Questions on a nanobody against phosphoribosyl-ATP pyrophosphatase

The target is a bacterial phosphoribosyl-ATP pyrophosphatase, and the binder is a nanobody.

Target sequence: MKTGTSATMFQRVYDVILERKNYSPDNSYVASLMDKGIDSILKKIGEESAEVILATKNENRKEQIHEITDLWFHLLILMGYQGITIEDISQELKKRFGQSGLEEKVQR

Starting nanobody, with residues numbered sequentially along each chain: EVQLVESGGGLVQAGGSLRLSCAASGSAFLFNSEGWYRQAPGKQRVVVASINFVGDTEYSNSVKGRFTISRDNAKNTVYLQMNSLKPEDTAVYYCWLGLPRRKEYWGQGTQVTVSS

Folding the sequences together gives this model.
């Protein structure tokens, strides 16, 4: 089994998003959403967040997984639009939750 | 709205080849996955081949090594190259497109007939 299969999939999806943002808006959902501008991307994130809440309250695990996946997809679109990489997010997580005690003492 | 139009079907002798095309028209949409299904007379519609958003492909065992699915995202077109055709490949072939939130679209189907 390849190392990091789940994490690899998010990176693979992000890479496709970066490629497709350069397509014609008529031929790519990603390019179309980006062409409409950041507010359109933000609206989709809000809508998918609401769908996650509804699926969770309805106790429908299959739908819940689908809506969480749709939310993640649109977060990746926002990241691609803003130039925020998966590595940027990983480093922020490391800073908050993986910082060593030695590094913390030096910064005090 | 998305419309799917299949083409490329027809009559071919066993051992021959056909290339099916599926052109998507309408508004730009996210292509989560595309695929080809087939339905032989009196049988259920079954998956033949699929390709997902990141380009990974899957094939039914009966067509592995003989059929190849591919995609031209710039043209919104999915292809099925069918080589080494057998009489048991005779069926109506349907293009399928899956979108987020469980939306899916089907083409009208194209007949493939393989004579012995």
């Amino acid at each position: 089994m390849k190392t990091g299969t789940s994490a690899t999939m998010f990176q693979r999806v992000y890479d496709v998003i970066l490629e497709r943002k350069n397509y014609s808006p008529d031929n790519s959902y990603v390019a179309s959403l980006m062409d409409k501008g950041i507010d359109s991307i933000l609206k989709k994130i809000g809508e998918e967040s609401a769908e996650v809440i509804l699926a969770t309250k309805n106790e429908n695990r299959k739908e819940q997984i689908h809506e969480i996946t749709d939310l993640w997809f649109h977060l990746l679109i926002l990241m691609g639009y803003q130039g925020i990489t998966i590595e940027d997010i990983s480093q922020e997580l490391k800073k908050r939750f993986g910082q060593s005690g030695l590094e913390e003492k030096v910064q005090r | 709205e998305v419309q799917l139009v299949e083409s490329g079907g027809g009559l071919v002798q066993a051992g021959g080849s056909l290339r099916l095309s599926c052109a998507a028209s309408g508004s730009a949409f996210l292509f989560n996955s595309e695929g080809w299904y087939r339905q032989a007379p009196g049988k259920q519609r079954v998956v033949v081949a699929s390709i997902n958003f990141v380009g990974d492909t899957e094939y039914s065992n009966s067509v592995k090594g003989r059929f190849t699915i591919s995609r031209d995202n710039a043209k919104n077109t999915v292809y099925l190259q069918m080589n080494s055709l057998k009489p048991e490949d005779t069926a109506v072939y349907y293009c399928w497109l899956g979108l987020p939130r469980r939306k899916e679209y089907w083409g009208q189907g194209t007949q493939v007939t393989v004579s012995s």

Nothing described here was made or tested in a laboratory: the structures and the binding effects alike are computed predictions.

1. The first variant is Leu30Gly, in the nanobody's first binding loop (CDR1). The modelled pose of the starting design is too uncertain to say what Leu30 touches. What happens when this bulky, greasy side chain is replaced by none at all?

Result: The replacement is computed to be favorable, and it is carried forward. Gly30 makes only slight contact with the target's Arg20, Tyr29 and Phe73. Contacts this slight do not explain the gain, and there is no reliable earlier pose to compare them with.

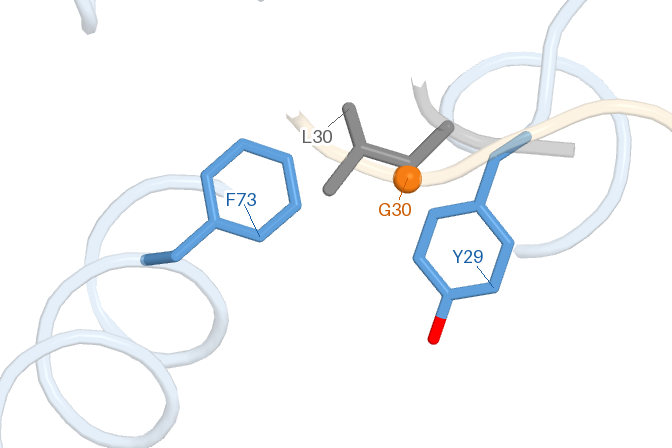
Close-up of Leu30Gly, with the old side chain in gray, the new one in orange and the target's Tyr29 and Phe73 in blue. The close-ups each come from a single predicted structure, whose polar contacts are dashed; only those that persist from model to model count as bonds in the text.

2. The next variant is Phe29Val/Phe31Tyr/Leu99Gly/Arg102Met. In CDR1, Phe29 grazes the target's Tyr29, while Phe31 lies against Thr69 and Phe73. In the third loop (CDR3), Leu99 has no lasting contact with the target, and Arg102 sits near Lys62, a residue of the same charge. How do the four replacements fare together?

Result: Predicted binding is improved, and this becomes the best design so far. Tyr31 now lies against the target's Tyr29, Phe73 and His74 and hydrogen-bonds to Asp70. Val29 pairs with Tyr29, backbone to backbone. Met102 rests on His66 and hydrogen-bonds to it through its own backbone, whereas Gly99 touches nothing steadily. Elsewhere, the backbone of Gly30 hydrogen-bonds to Arg20, Phe53 reaches Ile17, and Asn76 hydrogen-bonds to Asn27; Asn73 loses a hydrogen bond to Arg20, and Arg101 loses its packing against Glu67. A tyrosine hydroxyl near an acid and the removal of a charge clash are both plausible reasons, but the four replacements came together, so none can be credited alone.

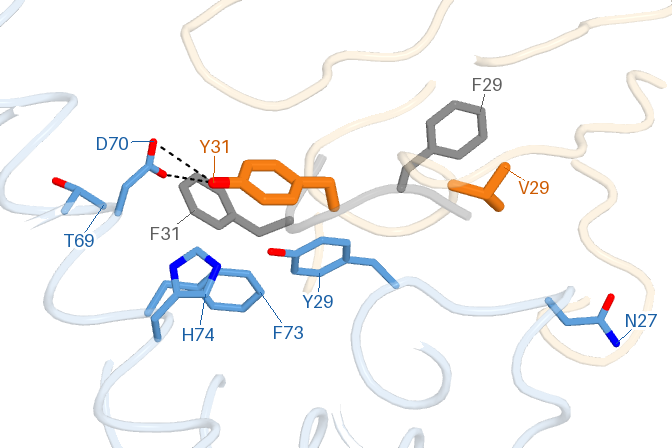
Close-up of Phe31Tyr and Phe29Val, with the target's Asn27, Tyr29, Thr69, Asp70, Phe73 and His74.

3. Asn32Gly removes a polar side chain next to Tyr31 in CDR1. Asn32 has no steady contact with the target. Does its side chain matter?

Result: Predicted binding is essentially unchanged, so the best design so far stays as it was. Gly32 makes no steady contact either. Tyr31 no longer rests on the target's His74, and Asn76 loses its hydrogen bond to Asn27. The likely inference is that these two contacts contribute little.

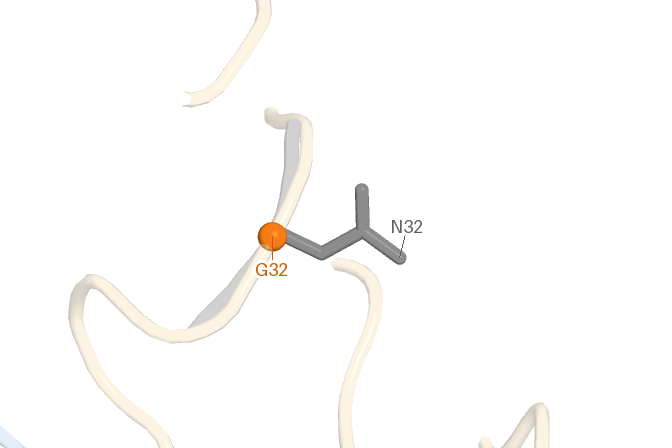
Close-up of Asn32Gly, where no target residue is close enough to be drawn.

4. Arg101Met exchanges a positively charged CDR3 side chain for an uncharged, greasy one of fair length. Arg101 forms salt bridges with the target's Glu51 and Glu67, lies against Glu51, and hydrogen-bonds to His66 through its backbone. Can methionine take its place?

Result: This variant is predicted to bind more weakly and is set aside. Met101 still lies along Glu51 and Glu67, and its backbone hydrogen-bonds to His66 and Asp70; the neighboring Met102 also comes to rest on Glu63. What is missing is the positive charge. The probable reason is that methionine cannot form salt bridges with the acids around it.

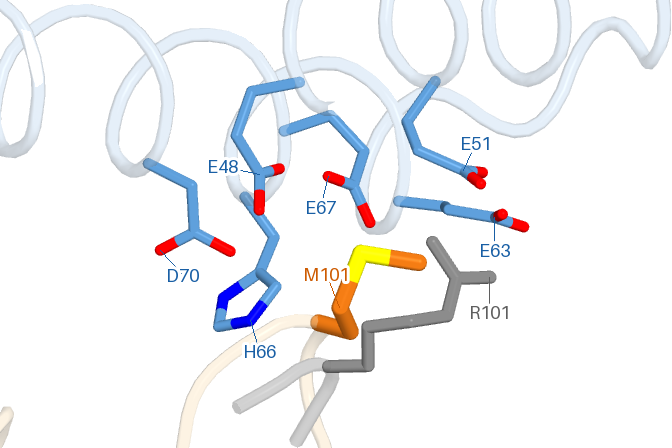
Close-up of Arg101Met, with the target's Glu48, Glu51, Glu63, His66, Glu67 and Asp70.

5. Met102Gly strips the side chain from the neighboring CDR3 position. Met102 rests on the target's His66 and hydrogen-bonds to it through its backbone. How much do those contacts count for?

Result: Computed binding stays about level, and the best design so far is kept. Gly102 has no steady contact with the target. Val54 also loses its contact with Val16, and Asn76 its hydrogen bond to Asn27, while Gly26 gains a backbone-to-backbone hydrogen bond with Asp26. In this design, it seems, the contacts of Met102 with His66 add little.

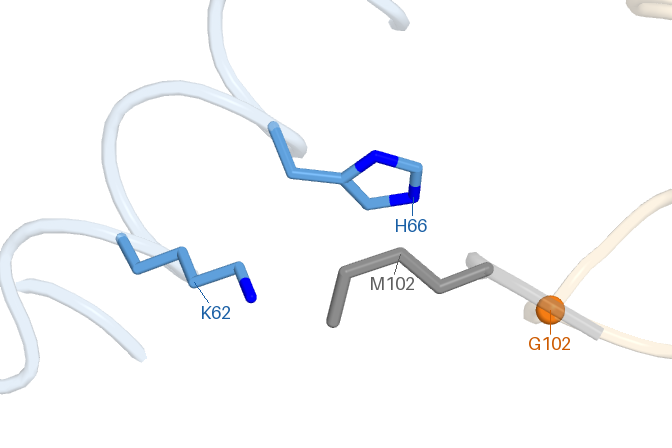
Close-up of Met102Gly, with the target's Lys62 and His66.

6. Val54Gln/Asp56Gln/Arg101His/Met102Leu changes two positions in the second loop (CDR2) and two in CDR3. Val54 is buried among the target's Met9, Arg12, Val13 and Val16, and Asp56 forms a salt bridge with Arg12. Arg101 makes salt bridges with Glu51 and Glu67, packs against Glu51 and hydrogen-bonds to His66 through its backbone, while Met102 contacts His66 as before. What becomes of the interface?

Result: The combination brings a large predicted loss and is not kept. The model no longer places the nanobody reliably, so no new contacts can be described. The variant puts a polar side chain where a greasy one was, removes the negative charge at 56, and replaces arginine with histidine, which is mostly uncharged. Any of these could plausibly hurt, but the result does not say which does.

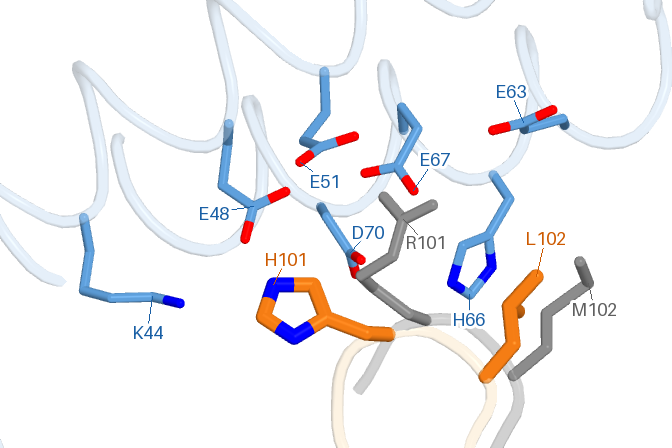
Close-up of Arg101His and Met102Leu, with the variant laid onto the earlier design's pose and the target's Lys44, Glu48, Glu51, Glu63, His66, Glu67 and Asp70.

7. Phe53Gly removes a large aromatic side chain from CDR2. Phe53 lies against the target's Val13, Val16, Ile17, Arg20 and Phe73. Can the interface do without it?

Result: The replacement is computed to be unfavorable, and the best design so far remains. Gly53 keeps only a hydrogen bond from its backbone to Arg20, and Asn76 loses its hydrogen bond to Asn27. The likely cause is the loss of a broad greasy surface from a largely greasy patch of the target.

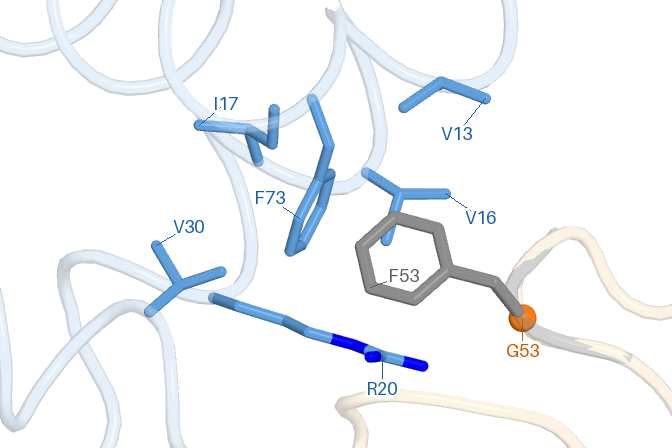
Close-up of Phe53Gly, with the target's Val13, Val16, Ile17, Arg20, Val30 and Phe73.

8. Tyr31Gly does the same to an aromatic residue of CDR1. Tyr31 rests on the target's Tyr29, Phe73 and His74 and hydrogen-bonds to Asp70. How does the design respond?

Result: Computed binding goes down by a large margin, and the variant is dropped. The nanobody shifts in its modelled pose, and Gly31 merely grazes Arg20. Val29 loses its backbone pairing with Tyr29, and Val54 its contact with Val16. Glycine offers neither an aromatic ring nor a hydroxyl, which probably accounts for at least part of the loss.

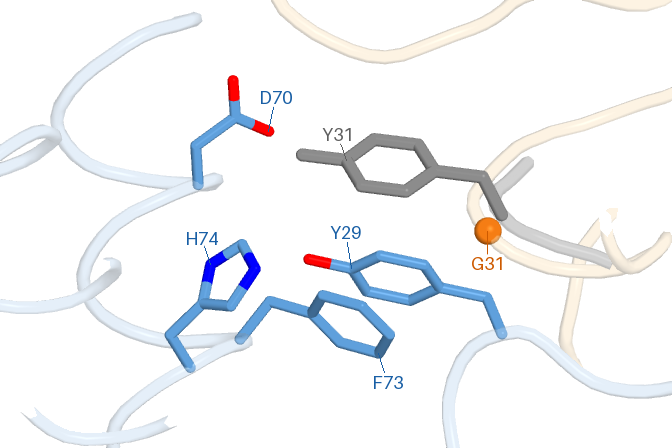
Close-up of Tyr31Gly, with the target's Tyr29, Asp70, Phe73 and His74.

9. Met102Tyr returns to CDR3, this time with a large aromatic replacement that carries a hydroxyl. Met102 rests on the target's His66 and hydrogen-bonds to it through its backbone. Does a bigger side chain change matters?

Result: No clear change is predicted, and methionine stays. Tyr102 rests on both Glu63 and His66, but the backbone hydrogen bond to His66 is gone, and so is the salt bridge between Arg101 and Glu67. The new packing may simply be offset by these losses.

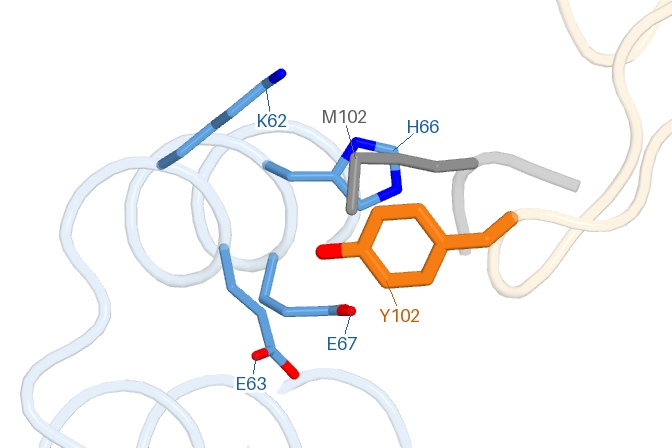
Close-up of Met102Tyr, with the target's Lys62, Glu63, His66 and Glu67.

10. Ala28Leu enlarges a greasy side chain in CDR1. Ala28 has no steady contact with the target. Can a replacement here make a difference?

Result: The variant is predicted to bind more tightly and becomes the best design so far. Yet Leu28 does not touch the target steadily either. The one listed change is that Met102, in another loop, now also rests on Glu63. That alone hardly explains the gain, whose cause remains open.

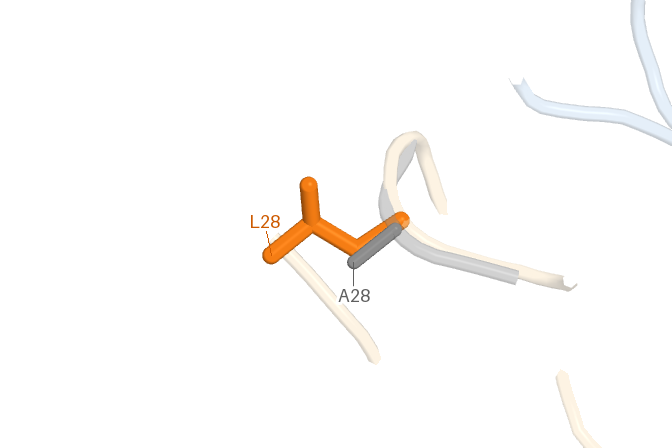
Close-up of Ala28Leu, where no target residue is close enough to be drawn.

11. Ser27Leu puts a greasy side chain beside Leu28. Ser27 is small and polar and makes only slight contact with the target's Tyr29. What does leucine do here?

Result: There is a large predicted loss, and serine is retained. Leu27 has no steady contact with the target, while Leu28 now lies against the target's Ser28. Val29 loses its backbone pairing with Tyr29, and Tyr31 loses both its hydrogen bond to Asp70 and its contact with Phe73. The harm probably comes through these neighbors, since Ser27 itself contributed little contact.

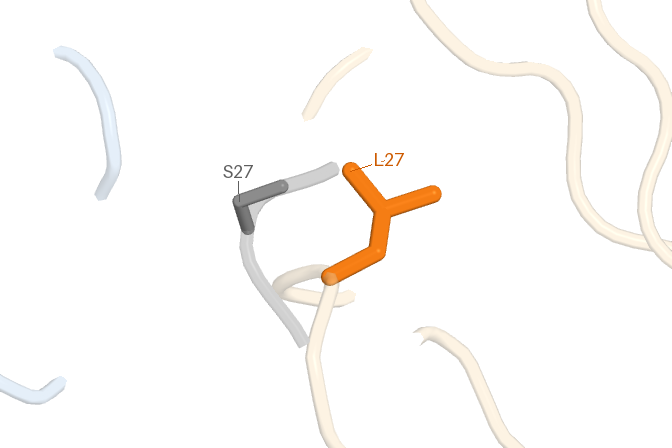
Close-up of Ser27Leu, with the old binder laid onto the new pose and no target residue close enough to be drawn.

12. Ser27Trp tries a much larger aromatic side chain at the same position, where Ser27 still makes its slight contact with the target's Tyr29. Does aromaticity help?

Result: Predicted binding is reduced, though less severely than with leucine, and the variant is not kept. Trp27 finds no steady contact with the target. The neighbors change just as they did with leucine: Leu28 moves onto Ser28, Val29 loses its pairing with Tyr29, and Tyr31 loses Asp70 and Phe73. A large side chain at 27 seems incompatible with those contacts, but they do not explain why tryptophan is less harmful than leucine.

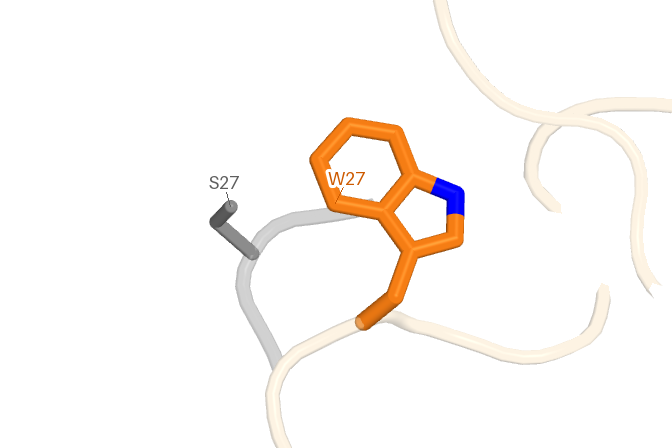
Close-up of Ser27Trp, with the old binder laid onto the new pose and no target residue close enough to be drawn.

13. Ser33Ile replaces a small polar residue in CDR1 with a greasy, branched one. Ser33 has no steady contact with the target. What follows?

Result: The design shows a predicted gain, and Ile33 is carried forward. Ile33 makes no steady contact itself. The backbone of Ala74, in the framework, gains a hydrogen bond to the target's Asn27, but Tyr31 no longer rests on His74 and Met102 loses its backbone hydrogen bond to His66. With contacts both won and lost, the interface does not explain the improvement.

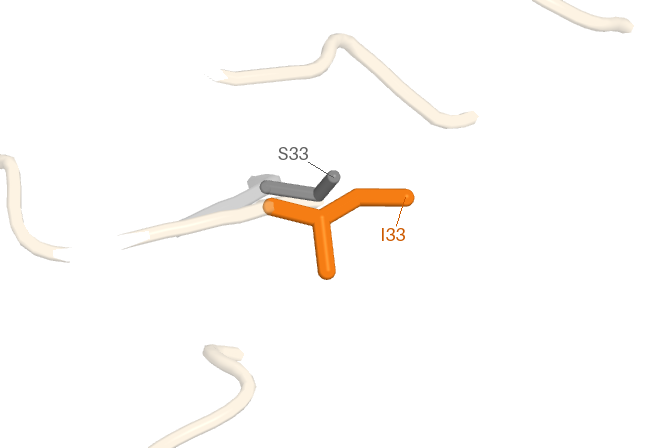
Close-up of Ser33Ile, where no target residue is close enough to be drawn.

14. Tyr31Leu keeps a greasy side chain at position 31 but gives up the ring and the hydroxyl. Tyr31 rests on the target's Tyr29 and Phe73 and hydrogen-bonds to Asp70. Is greasiness enough?

Result: The replacement is computed to be strongly unfavorable, and tyrosine stays. Leu31 still lies against Phe73, but its contacts with Tyr29 and Asp70 are gone. Phe53 also loses its contact with Val30, and Arg101 its salt bridge with Glu67. Leucine cannot supply tyrosine's hydrogen bond or its aromatic surface, a likely reason that also fits the poor result with glycine.

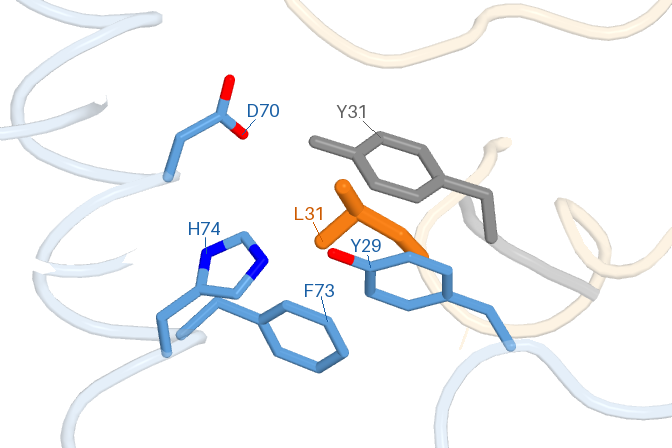
Close-up of Tyr31Leu, with the target's Tyr29, Asp70, Phe73 and His74.

15. Met102Ser places a small polar side chain in CDR3. In the best design so far, Met102 rests on the target's Lys62, Glu63 and His66. Can serine stand in for it?

Result: Predicted binding falls far below that of the best design so far, which is kept. Ser102 has no steady contact with the target. Serine is too small and polar to replace methionine's greasy surface, which may be part of the reason. Glycine also lost its contacts at 102 without a clear penalty, but in an earlier design, so lost contact alone is not a full explanation.

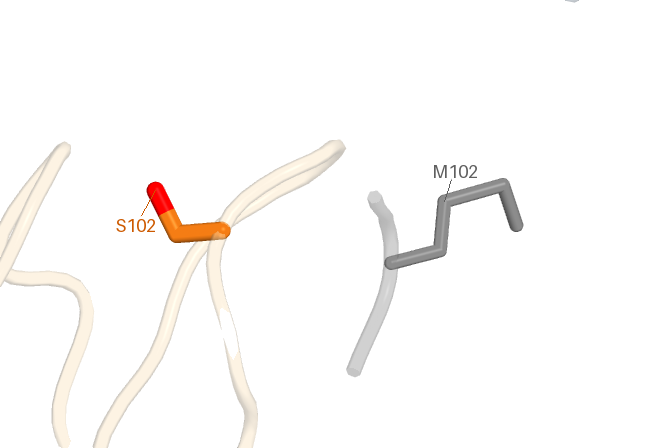
Close-up of Met102Ser, with the old binder laid onto the new pose and no target residue close enough to be drawn.

16. Arg101Lys keeps the positive charge at position 101 but changes the group that carries it. Arg101 forms salt bridges with the target's Glu48, Glu51, Glu67 and Asp70 and packs against Glu51 and Glu67. Is any positive charge sufficient?

Result: The variant is predicted to bind more weakly, and arginine remains. Lys101 holds on to Glu51 alone, through both packing and a salt bridge. The probable reason is that lysine, though it has the same charge, engages fewer of the surrounding acids.

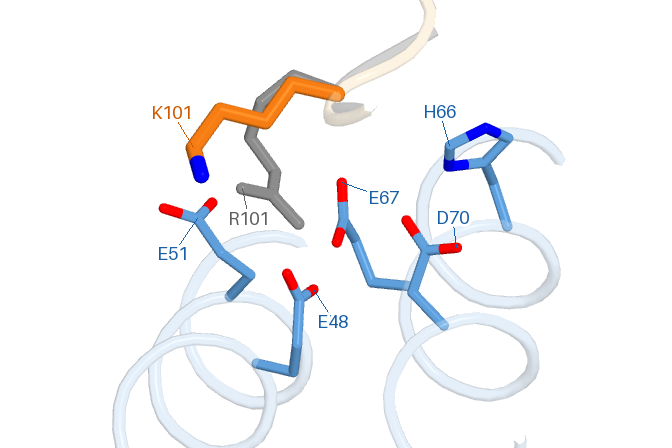
Close-up of Arg101Lys, with the target's Glu48, Glu51, His66, Glu67 and Asp70.

The overall best is therefore the design that gained Ser33Ile. It is predicted to bind far more tightly than the starting design, and its modelled interface carries moderate confidence.

Final nanobody sequence: EVQLVESGGGLVQAGGSLRLSCAASGSLVGYNIEGWYRQAPGKQRVVVASINFVGDTEYSNSVKGRFTISRDNAKNTVYLQMNSLKPEDTAVYYCWLGGPRMKEYWGQGTQVTVSS

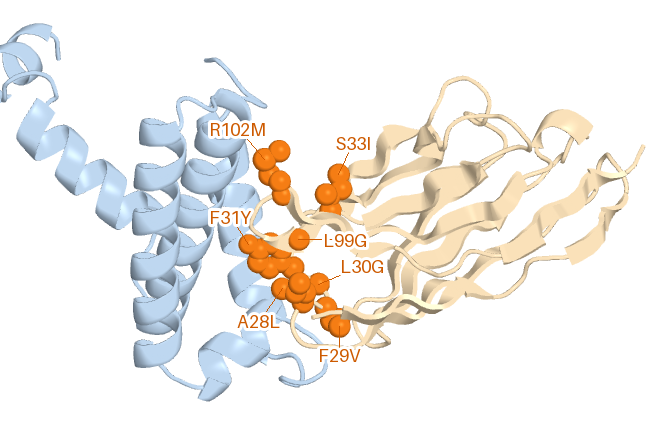
The whole final complex, with the target in pale blue, the binder in pale orange and the side chains that differ from the start shown as orange spheres.

What does this target want from a binder? The predictions favor an aromatic residue with a hydroxyl at binder position 31, where tyrosine meets the target's Tyr29, Phe73 and Asp70; both glycine and leucine cost a great deal there. They favor arginine at 101, facing the cluster of Glu48, Glu51, Glu67 and Asp70. Methionine lacks the charge and lysine engages fewer of the acids, and each is predicted to be worse. At 53 they favor a large aromatic residue against Val13, Val16, Ile17, Val30 and Phe73, since glycine weakens the design.

Other positions call for more caution. Val54 sits in a mostly greasy pocket and Asp56 pairs with Arg12, which makes a greasy and an acidic residue sensible choices, but these were changed only together with others. At 102, methionine is a safe choice: glycine and tyrosine matched it in an earlier design, while serine did badly in a later one. A positive charge there would sit near Lys62, though its removal was never tested alone.

In CDR1, the predictions favor a small residue at 27, where both leucine and tryptophan upset neighboring contacts. They also favor glycine over leucine at 30, leucine over alanine at 28 and isoleucine over serine at 33, although the contacts do not explain these three preferences. The main things to avoid are losing the tyrosine at 31, weakening the arginine at 101, and crowding position 27.